Client: The target is the CRISPR type III-B/RAMP module-associated protein Cmr5 from Thermocrinis: MRSKVQKLAQLAYECVKEVKGKEFASKYLAYARKLPSMITYNGLLTTVAFAKTKAKKEDAWRKLLEHLEKFLRKEGIKQDNKDLIEFLSEREVQEYRFITKRVLDFSQWLKRVAEGEIEDEGKAD

The starting nanobody, numbered sequentially, is: QVQLQESGGGLVQPGGSLRLSCAASGTNIRLVFVGWYRQAPGKERELVASIWRSGGTNYAESVEGRFTISRDNVKNTLYLQMNSLKPEDTAMYYCRDGISDSWGQGTQVTVSS

Backbone model:
Amino acid sequence: MRSKVQKLAQLAYECVKEVKGKEFASKYLAYARKLPSMITYNGLLTTVAFAKTKAKKEDAWRKLLEHLEKFLRKEGIKQDNKDLIEFLSEREVQEYRFITKRVLDFSQWLKRVAEGEIEDEGKAD
Amino acid sequence: QVQLQESGGGLVQPGGSLRLSCAASGTNIRLVFVGWYRQAPGKERELVASIWRSGGTNYAESVEGRFTISRDNVKNTLYLQMNSLKPEDTAMYYCRDGISDSWGQGTQVTVSS
Repeated sequence: MRSKVQKLAQLAYECVKEVKGKEFASKYLAYARKLPSMITYNGLLTTVAFAKTKAKKEDAWRKLLEHLEKFLRKEGIKQDNKDLIEFLSEREVQEYRFITKRVLDFSQWLKRVAEGEIEDEGKAD
Repeated sequence: QVQLQESGGGLVQPGGSLRLSCAASGTNIRLVFVGWYRQAPGKERELVASIWRSGGTNYAESVEGRFTISRDNVKNTLYLQMNSLKPEDTAMYYCRDGISDSWGQGTQVTVSS
């Protein structure tokens, strides 16, 4: 039986593989590194709203949001076609807190896997 | 701390129906996000259906239209109505509370042709 941790790690690897080798990969890594602290200090809804604004111009943010949506669908948390901000804003407090914890857990794994798989051009130089 | 106990499994012919129940007991029973999972021999445990305290539901593609998840918040009980059962539905079925990450002991469903 795979543990919850193993499933989080597996999905994070799948997500990072889609990004590895792309022109925006180093920016995706930079944003994945910041994502857990953004969620922790600013909350999930604020973080998603910020990311959506950035995704209009940055493929790395667009892809990161896509991966958060994929996680929510795989967990059975979100199956509708509602906008993510609308979906989150309609949750009862306990439901919103549960989602925030699950996304935070995933974001920690996304950071770890991205750090291991994507070349950090800032550090390499 | 939440304890979960499944019941209602059994042997059934293809095309038949079963209703699974999952009773929650213990302290701090909130059941914010709960669901049914199943595991066939040699396979990984997979999500079958989930339900929010507020009533929103989710289903795996393989069971949509055939299975219905529901809950009774007064009795702290989760249900899975399984209709049009197929041999590939044969598995141990588990109830899970997402908040406490608690699992029941499971109930066997066997669909024999």

Consultant: Every structure and binding outcome here comes from prediction rather than measurement.

Client: Binder Phe33 rests against the target's Gly76, Ile77 and Phe98, and binder Arg96 sits near the like-charged target Lys4. Is lysine in place of both likely to make the binder stickier?

Consultant: No, likely far less sticky, with no reliable pose. Lysine probably suits Phe33's greasy patch poorly, and it keeps the positive charge at 96.

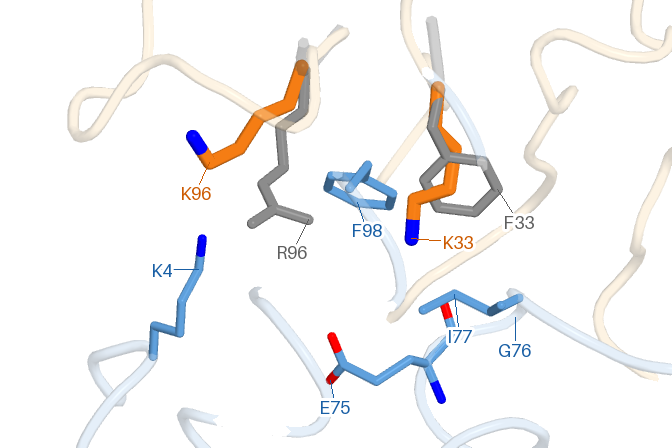
Lysines at binder 33 and 96, overlaid near target Lys4, Ile77 and Phe98, with old side chains gray, new ones orange and target residues blue. These views use one predicted model apiece and draw its polar contacts as dashes; only those that persist from model to model count as bonds in the text.

Client: Binder Arg53 grazes target Gln94 and Glu95, while Asp101 salt-bridges target Lys4. What do aspartate in place of Arg53 and alanine in place of Asp101 do to binding?

Consultant: They weaken predicted binding and leave the placement uncertain. Aspartate may repel target Glu95, and alanine cannot form a salt bridge.

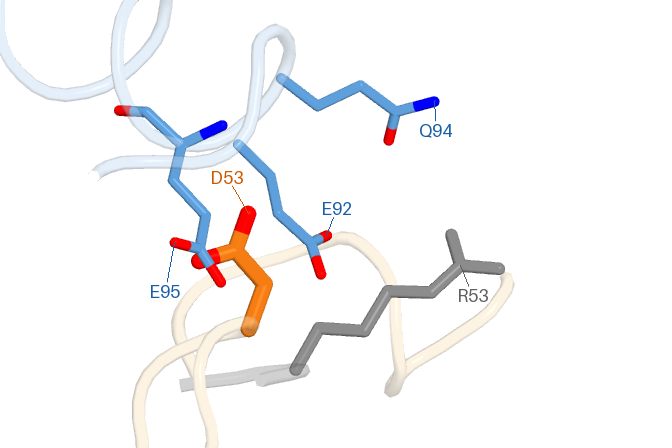
Aspartate at binder 53, overlaid beside target Gln94 and Glu95.

Client: Would proline in place of Phe33, with tyrosine in place of Gly98, mature affinity? That CDR3 glycine only brushes target Phe98.

Consultant: No, predicted affinity erodes sharply, and no dependable pose emerges. Proline removes the aromatic ring and may distort the backbone, so tyrosine's own effect is unclear.

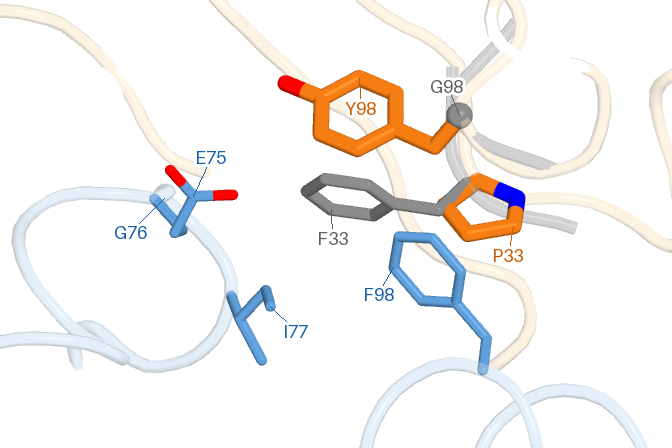
Proline at binder 33 and tyrosine at 98, overlaid near target Ile77 and Phe98.

Client: Binder Ser50 hydrogen-bonds to the backbone of target Gly76. Predict engagement with asparagine in place of Ser50 and glycine in place of the salt-bridging Asp101.

Consultant: Probably weaker, with the docking unresolved. Asparagine may fit less well, or losing the charge pair may matter.

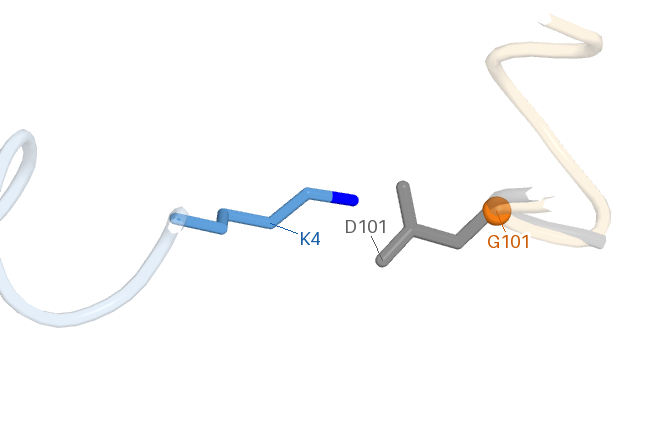
Glycine at binder 101, overlaid near target Lys4.

Client: If serine in place of Arg30, which skims target Gln94, and tryptophan in place of Arg96, near target Lys4, were the only differences, would binding remain the same?

Consultant: No, it is predicted to drop steeply, without a trustworthy pose. Removing a like charge should help, so the contacts don't explain this.

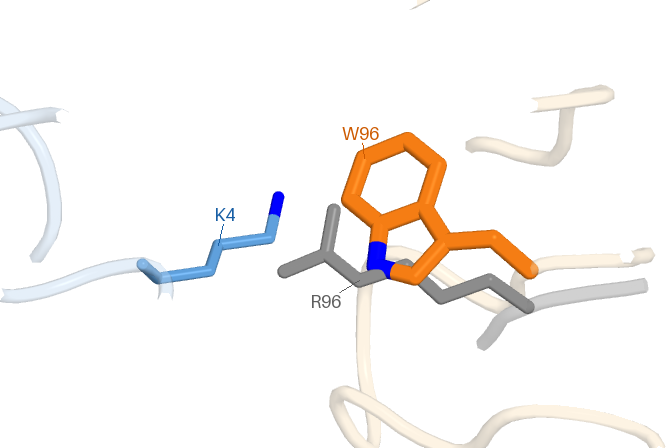
Tryptophan at binder 96, near target Lys4.

Client: What happens to affinity with threonine in place of Arg30 and histidine in place of Val32? That CDR1 valine lies against target Gln94 and Glu95.

Consultant: Predicted affinity falls a long way, and the binder finds no settled position. Histidine may fit valine's spot badly, though both designs lacking Arg30 fare poorly.

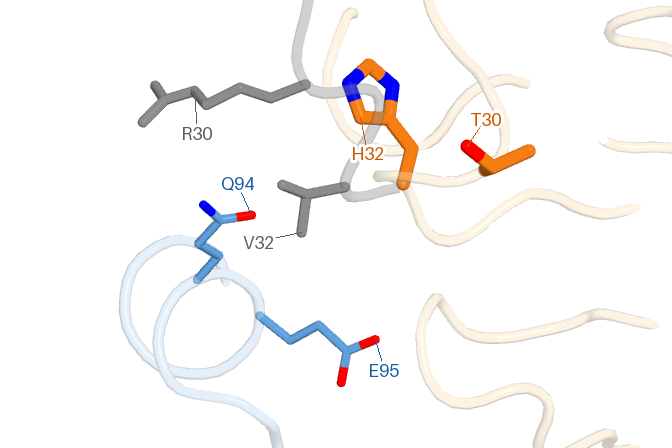
Histidine at binder 32 and threonine at 30, beside target Gln94 and Glu95.

Client: Binder Ile99 leans on target Phe98, which binder Gly98 hardly reaches. Are tyrosine in place of Gly98 and asparagine in place of Ile99 likely to make it stickier?

Consultant: No, likely less sticky, and the pose is doubtful. Polar asparagine may cover the target's ring poorly, but tyrosine could also contribute.

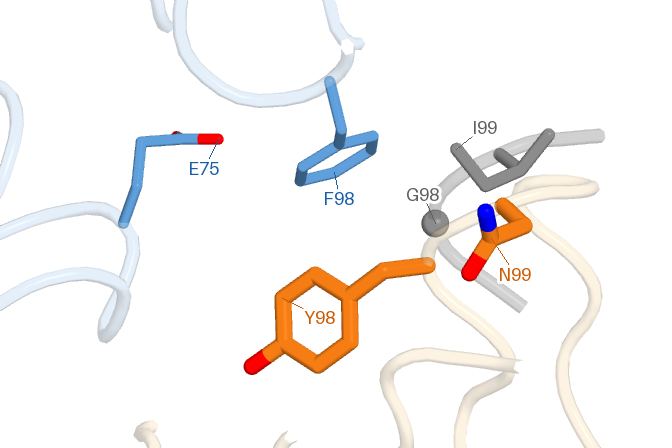
Tyrosine at binder 98 and asparagine at 99, near target Glu75 and Phe98.

Client: Binder Asn58 hydrogen-bonds to target Gly76's backbone and touches Gln79. What do glutamine in place of Asn58 and phenylalanine in place of the lightly touching Gly98 do?

Consultant: They greatly strengthen predicted binding, making this design the parent. Binder Gln58 hydrogen-bonds to the backbone of target Ile77 and Gln79 and packs against Lys78 and Gln79. Binder Phe98 meets target Gly76 and Phe98, and its backbone bonds to target Arg102. Longer reach and added nonpolar surface plausibly outweigh the binder's lost Ser50 bond and lost Arg45 contact with target Met1.

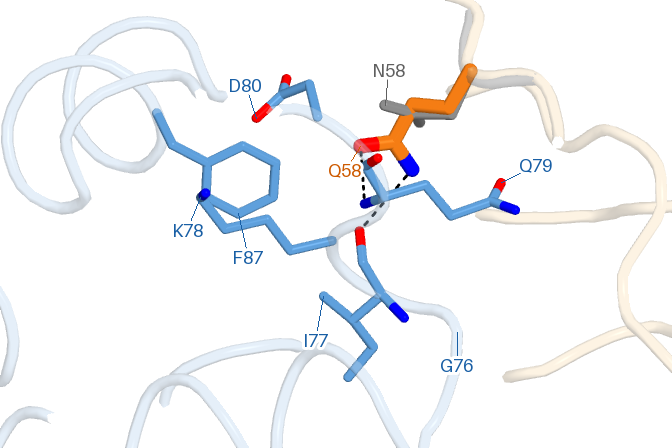
Glutamine at binder 58 along target Gly76 to Asp80, with the old binder overlaid.

Client: Would tyrosine in place of Arg53, whose backbone now bonds to target Glu95, and lysine in place of the loop-binding Gln58 mature affinity?

Consultant: No, modelled affinity erodes badly, with no credible pose. Lysine lacks glutamine's ability to both donate and accept hydrogen bonds, and arginine's charge may be missed near target Glu95.

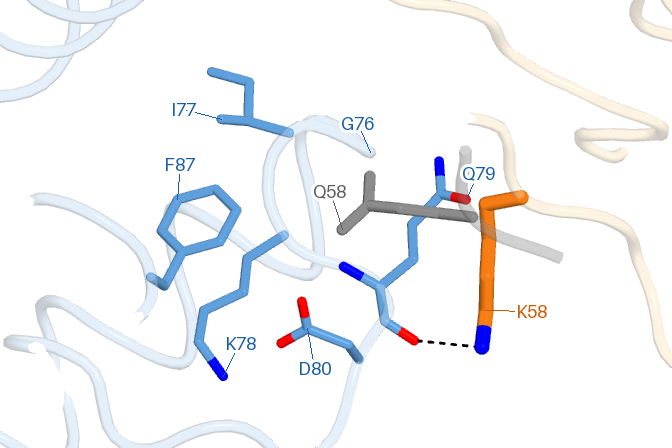
Lysine at binder 58, beside target Ile77, Lys78 and Gln79.

Client: Binder Ser54 touches target Glu92 and bonds to Glu95 through both backbone and side chain; binder Tyr59 grazes target Gln79. Predict engagement with aspartate in place of Ser54 and tryptophan in place of Tyr59.

Consultant: Probably much weaker, with placement unclear. Aspartate would put negative charge beside two target glutamates, a plausible cause.

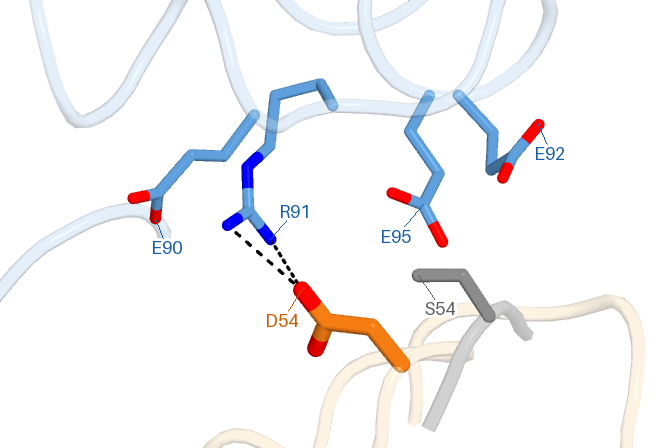
Aspartate at binder 54, near target Glu92 and Glu95.

Client: Would binding remain the same with tyrosine in place of Phe33, over target Ile77 and Phe98, and threonine in place of Ser54, at target Glu95?

Consultant: No, it is expected to decrease greatly, and no firm pose appears. These substitutions add only a hydroxyl and a methyl, suggesting at least one site is tight.

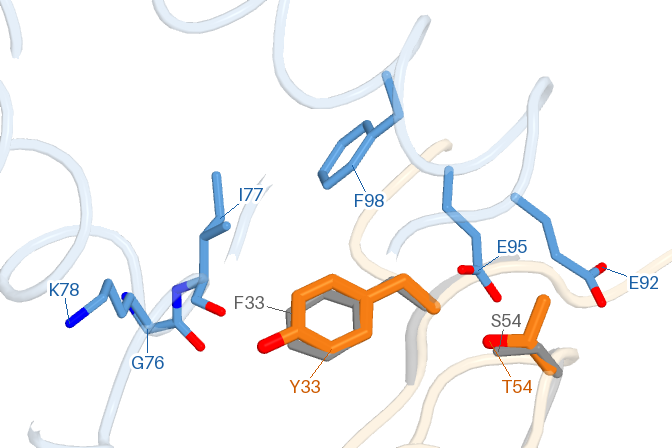
Tyrosine at binder 33 and threonine at 54, overlaid near target Ile77, Glu95 and Phe98.

Client: Binder Trp52 contacts target Ile77, Arg91, Glu95, Phe98 and Ile99, while Arg96 now skims target Glu75. What happens with histidine in place of both?

Consultant: Predicted affinity falls sharply, leaving the docking uncertain. Histidine may be too polar for the pocket at 52, though every design replacing Arg96 also suffers.

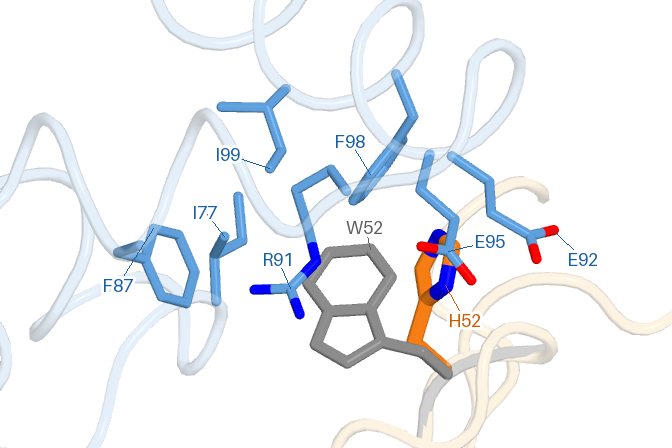
Histidine at binder 52, overlaid among target Ile77, Phe98 and Ile99.

Client: Are asparagine in place of Arg53, beside target Glu95, and leucine in place of Asp101, now without a lasting contact, likely to make it stickier?

Consultant: No, likely far less sticky, with no convincing pose. The contacts say little, since Arg53 bonds through its backbone, but its charge may suit these acidic surroundings.

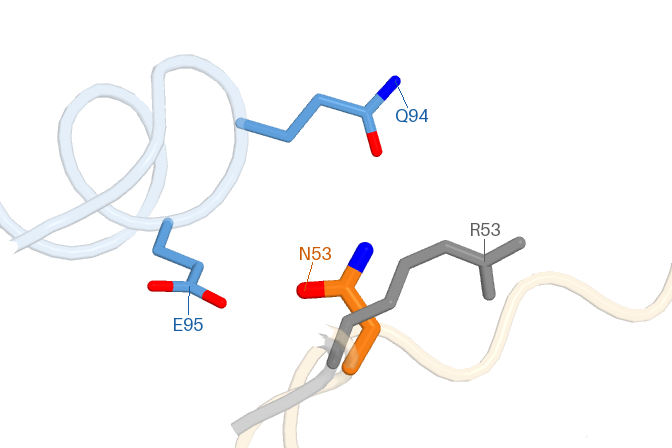
Asparagine at binder 53, beside target Gln94 and Glu95.

Client: What does aspartate in place of both Arg53 and Ser54, each bonded to target Glu95, do to binding?

Consultant: It severely weakens predicted binding, and the pose becomes unreliable. Repulsion from target Glu92 and Glu95 is the likely reason.

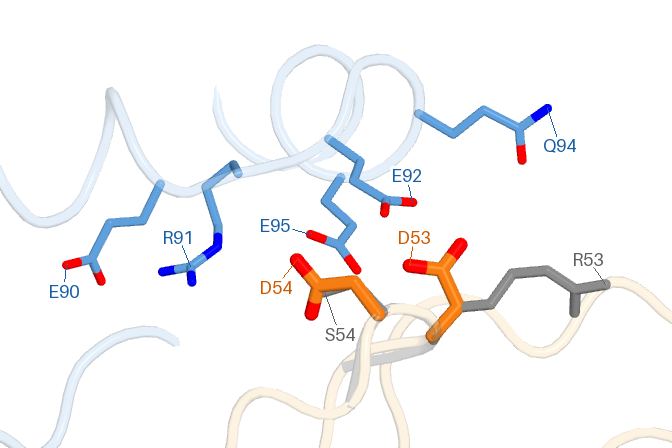
Aspartates at binder 53 and 54, overlaid near target Glu92 and Glu95.

Client: Would phenylalanine in place of the pocket-filling Trp52, with tyrosine in place of Gly56, which makes no stable contact, mature affinity?

Consultant: Yes, predicted affinity matures, and this becomes the parent. Binder Phe52 keeps target Arg91, Glu95 and Ile99, trading Ile77 and Phe98 for Phe87. Binder Tyr56 hydrogen-bonds to target Asp80 and lies against Lys82 and Arg91, and binder Asp101 touches target Lys4 again. The broader footprint probably helps, though the substitutions' shares are unknown.

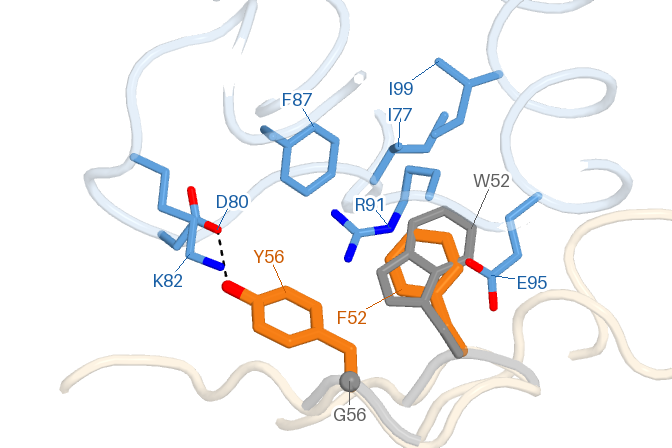
Phenylalanine at binder 52 and tyrosine at 56, among target Asp80, Phe87, Arg91 and Ile99.

Client: Predict engagement with isoleucine in place of Val32, against target Gln94 and Glu95, and valine in place of Ile99, against target Phe98.

Consultant: Probably stronger, so both carry forward. Each keeps its partners, and binder Val99 adds a backbone bond to target Arg102. Binder Tyr56 gains target Phe87, while Asp101 leaves target Lys4. These small size changes may seat the loops better.

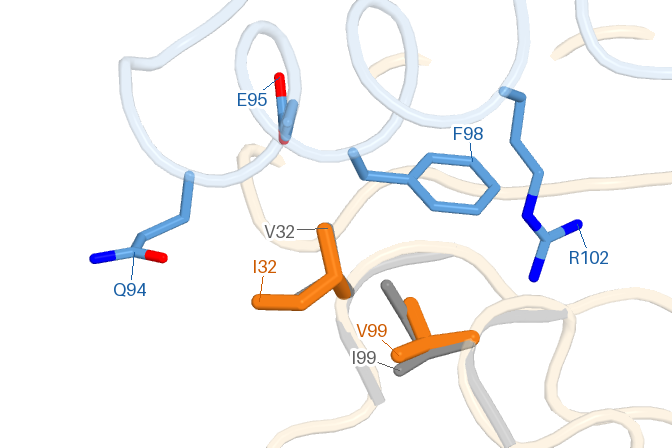
Isoleucine at binder 32 and valine at 99, beside target Gln94, Glu95, Phe98 and Arg102.

Client: Which design is best overall?

Consultant: That last one, with a confidently modelled interface and predicted binding far above the start: QVQLQESGGGLVQPGGSLRLSCAASGTNIRLIFVGWYRQAPGKERELVASIFRSGYTQYAESVEGRFTISRDNVKNTLYLQMNSLKPEDTAMYYCRDFVSDSWGQGTQVTVSS

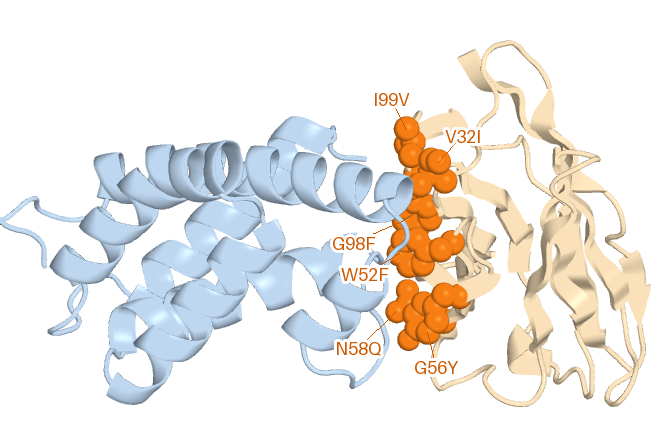
The final complex, target pale blue and binder pale orange, with substituted side chains as orange spheres.

Client: What does this target want from a binder?

Consultant: The predictions favor phenylalanines at binder 33, 52 and 98 over the nonpolar surface of target Ile77, Phe87, Phe98 and Ile99, flanked by branched hydrophobic residues at binder 32 and 99. They favor binder Gln58 along the target's loop backbone, Tyr56 reaching target Asp80, and Arg53 and Ser54 at target Glu95. They argue against acids at binder 53 and 54, polar replacements at 33, 52 and 99, and replacing Arg30 or Arg96. Since every substitution comes paired, these single-position lessons remain inferences.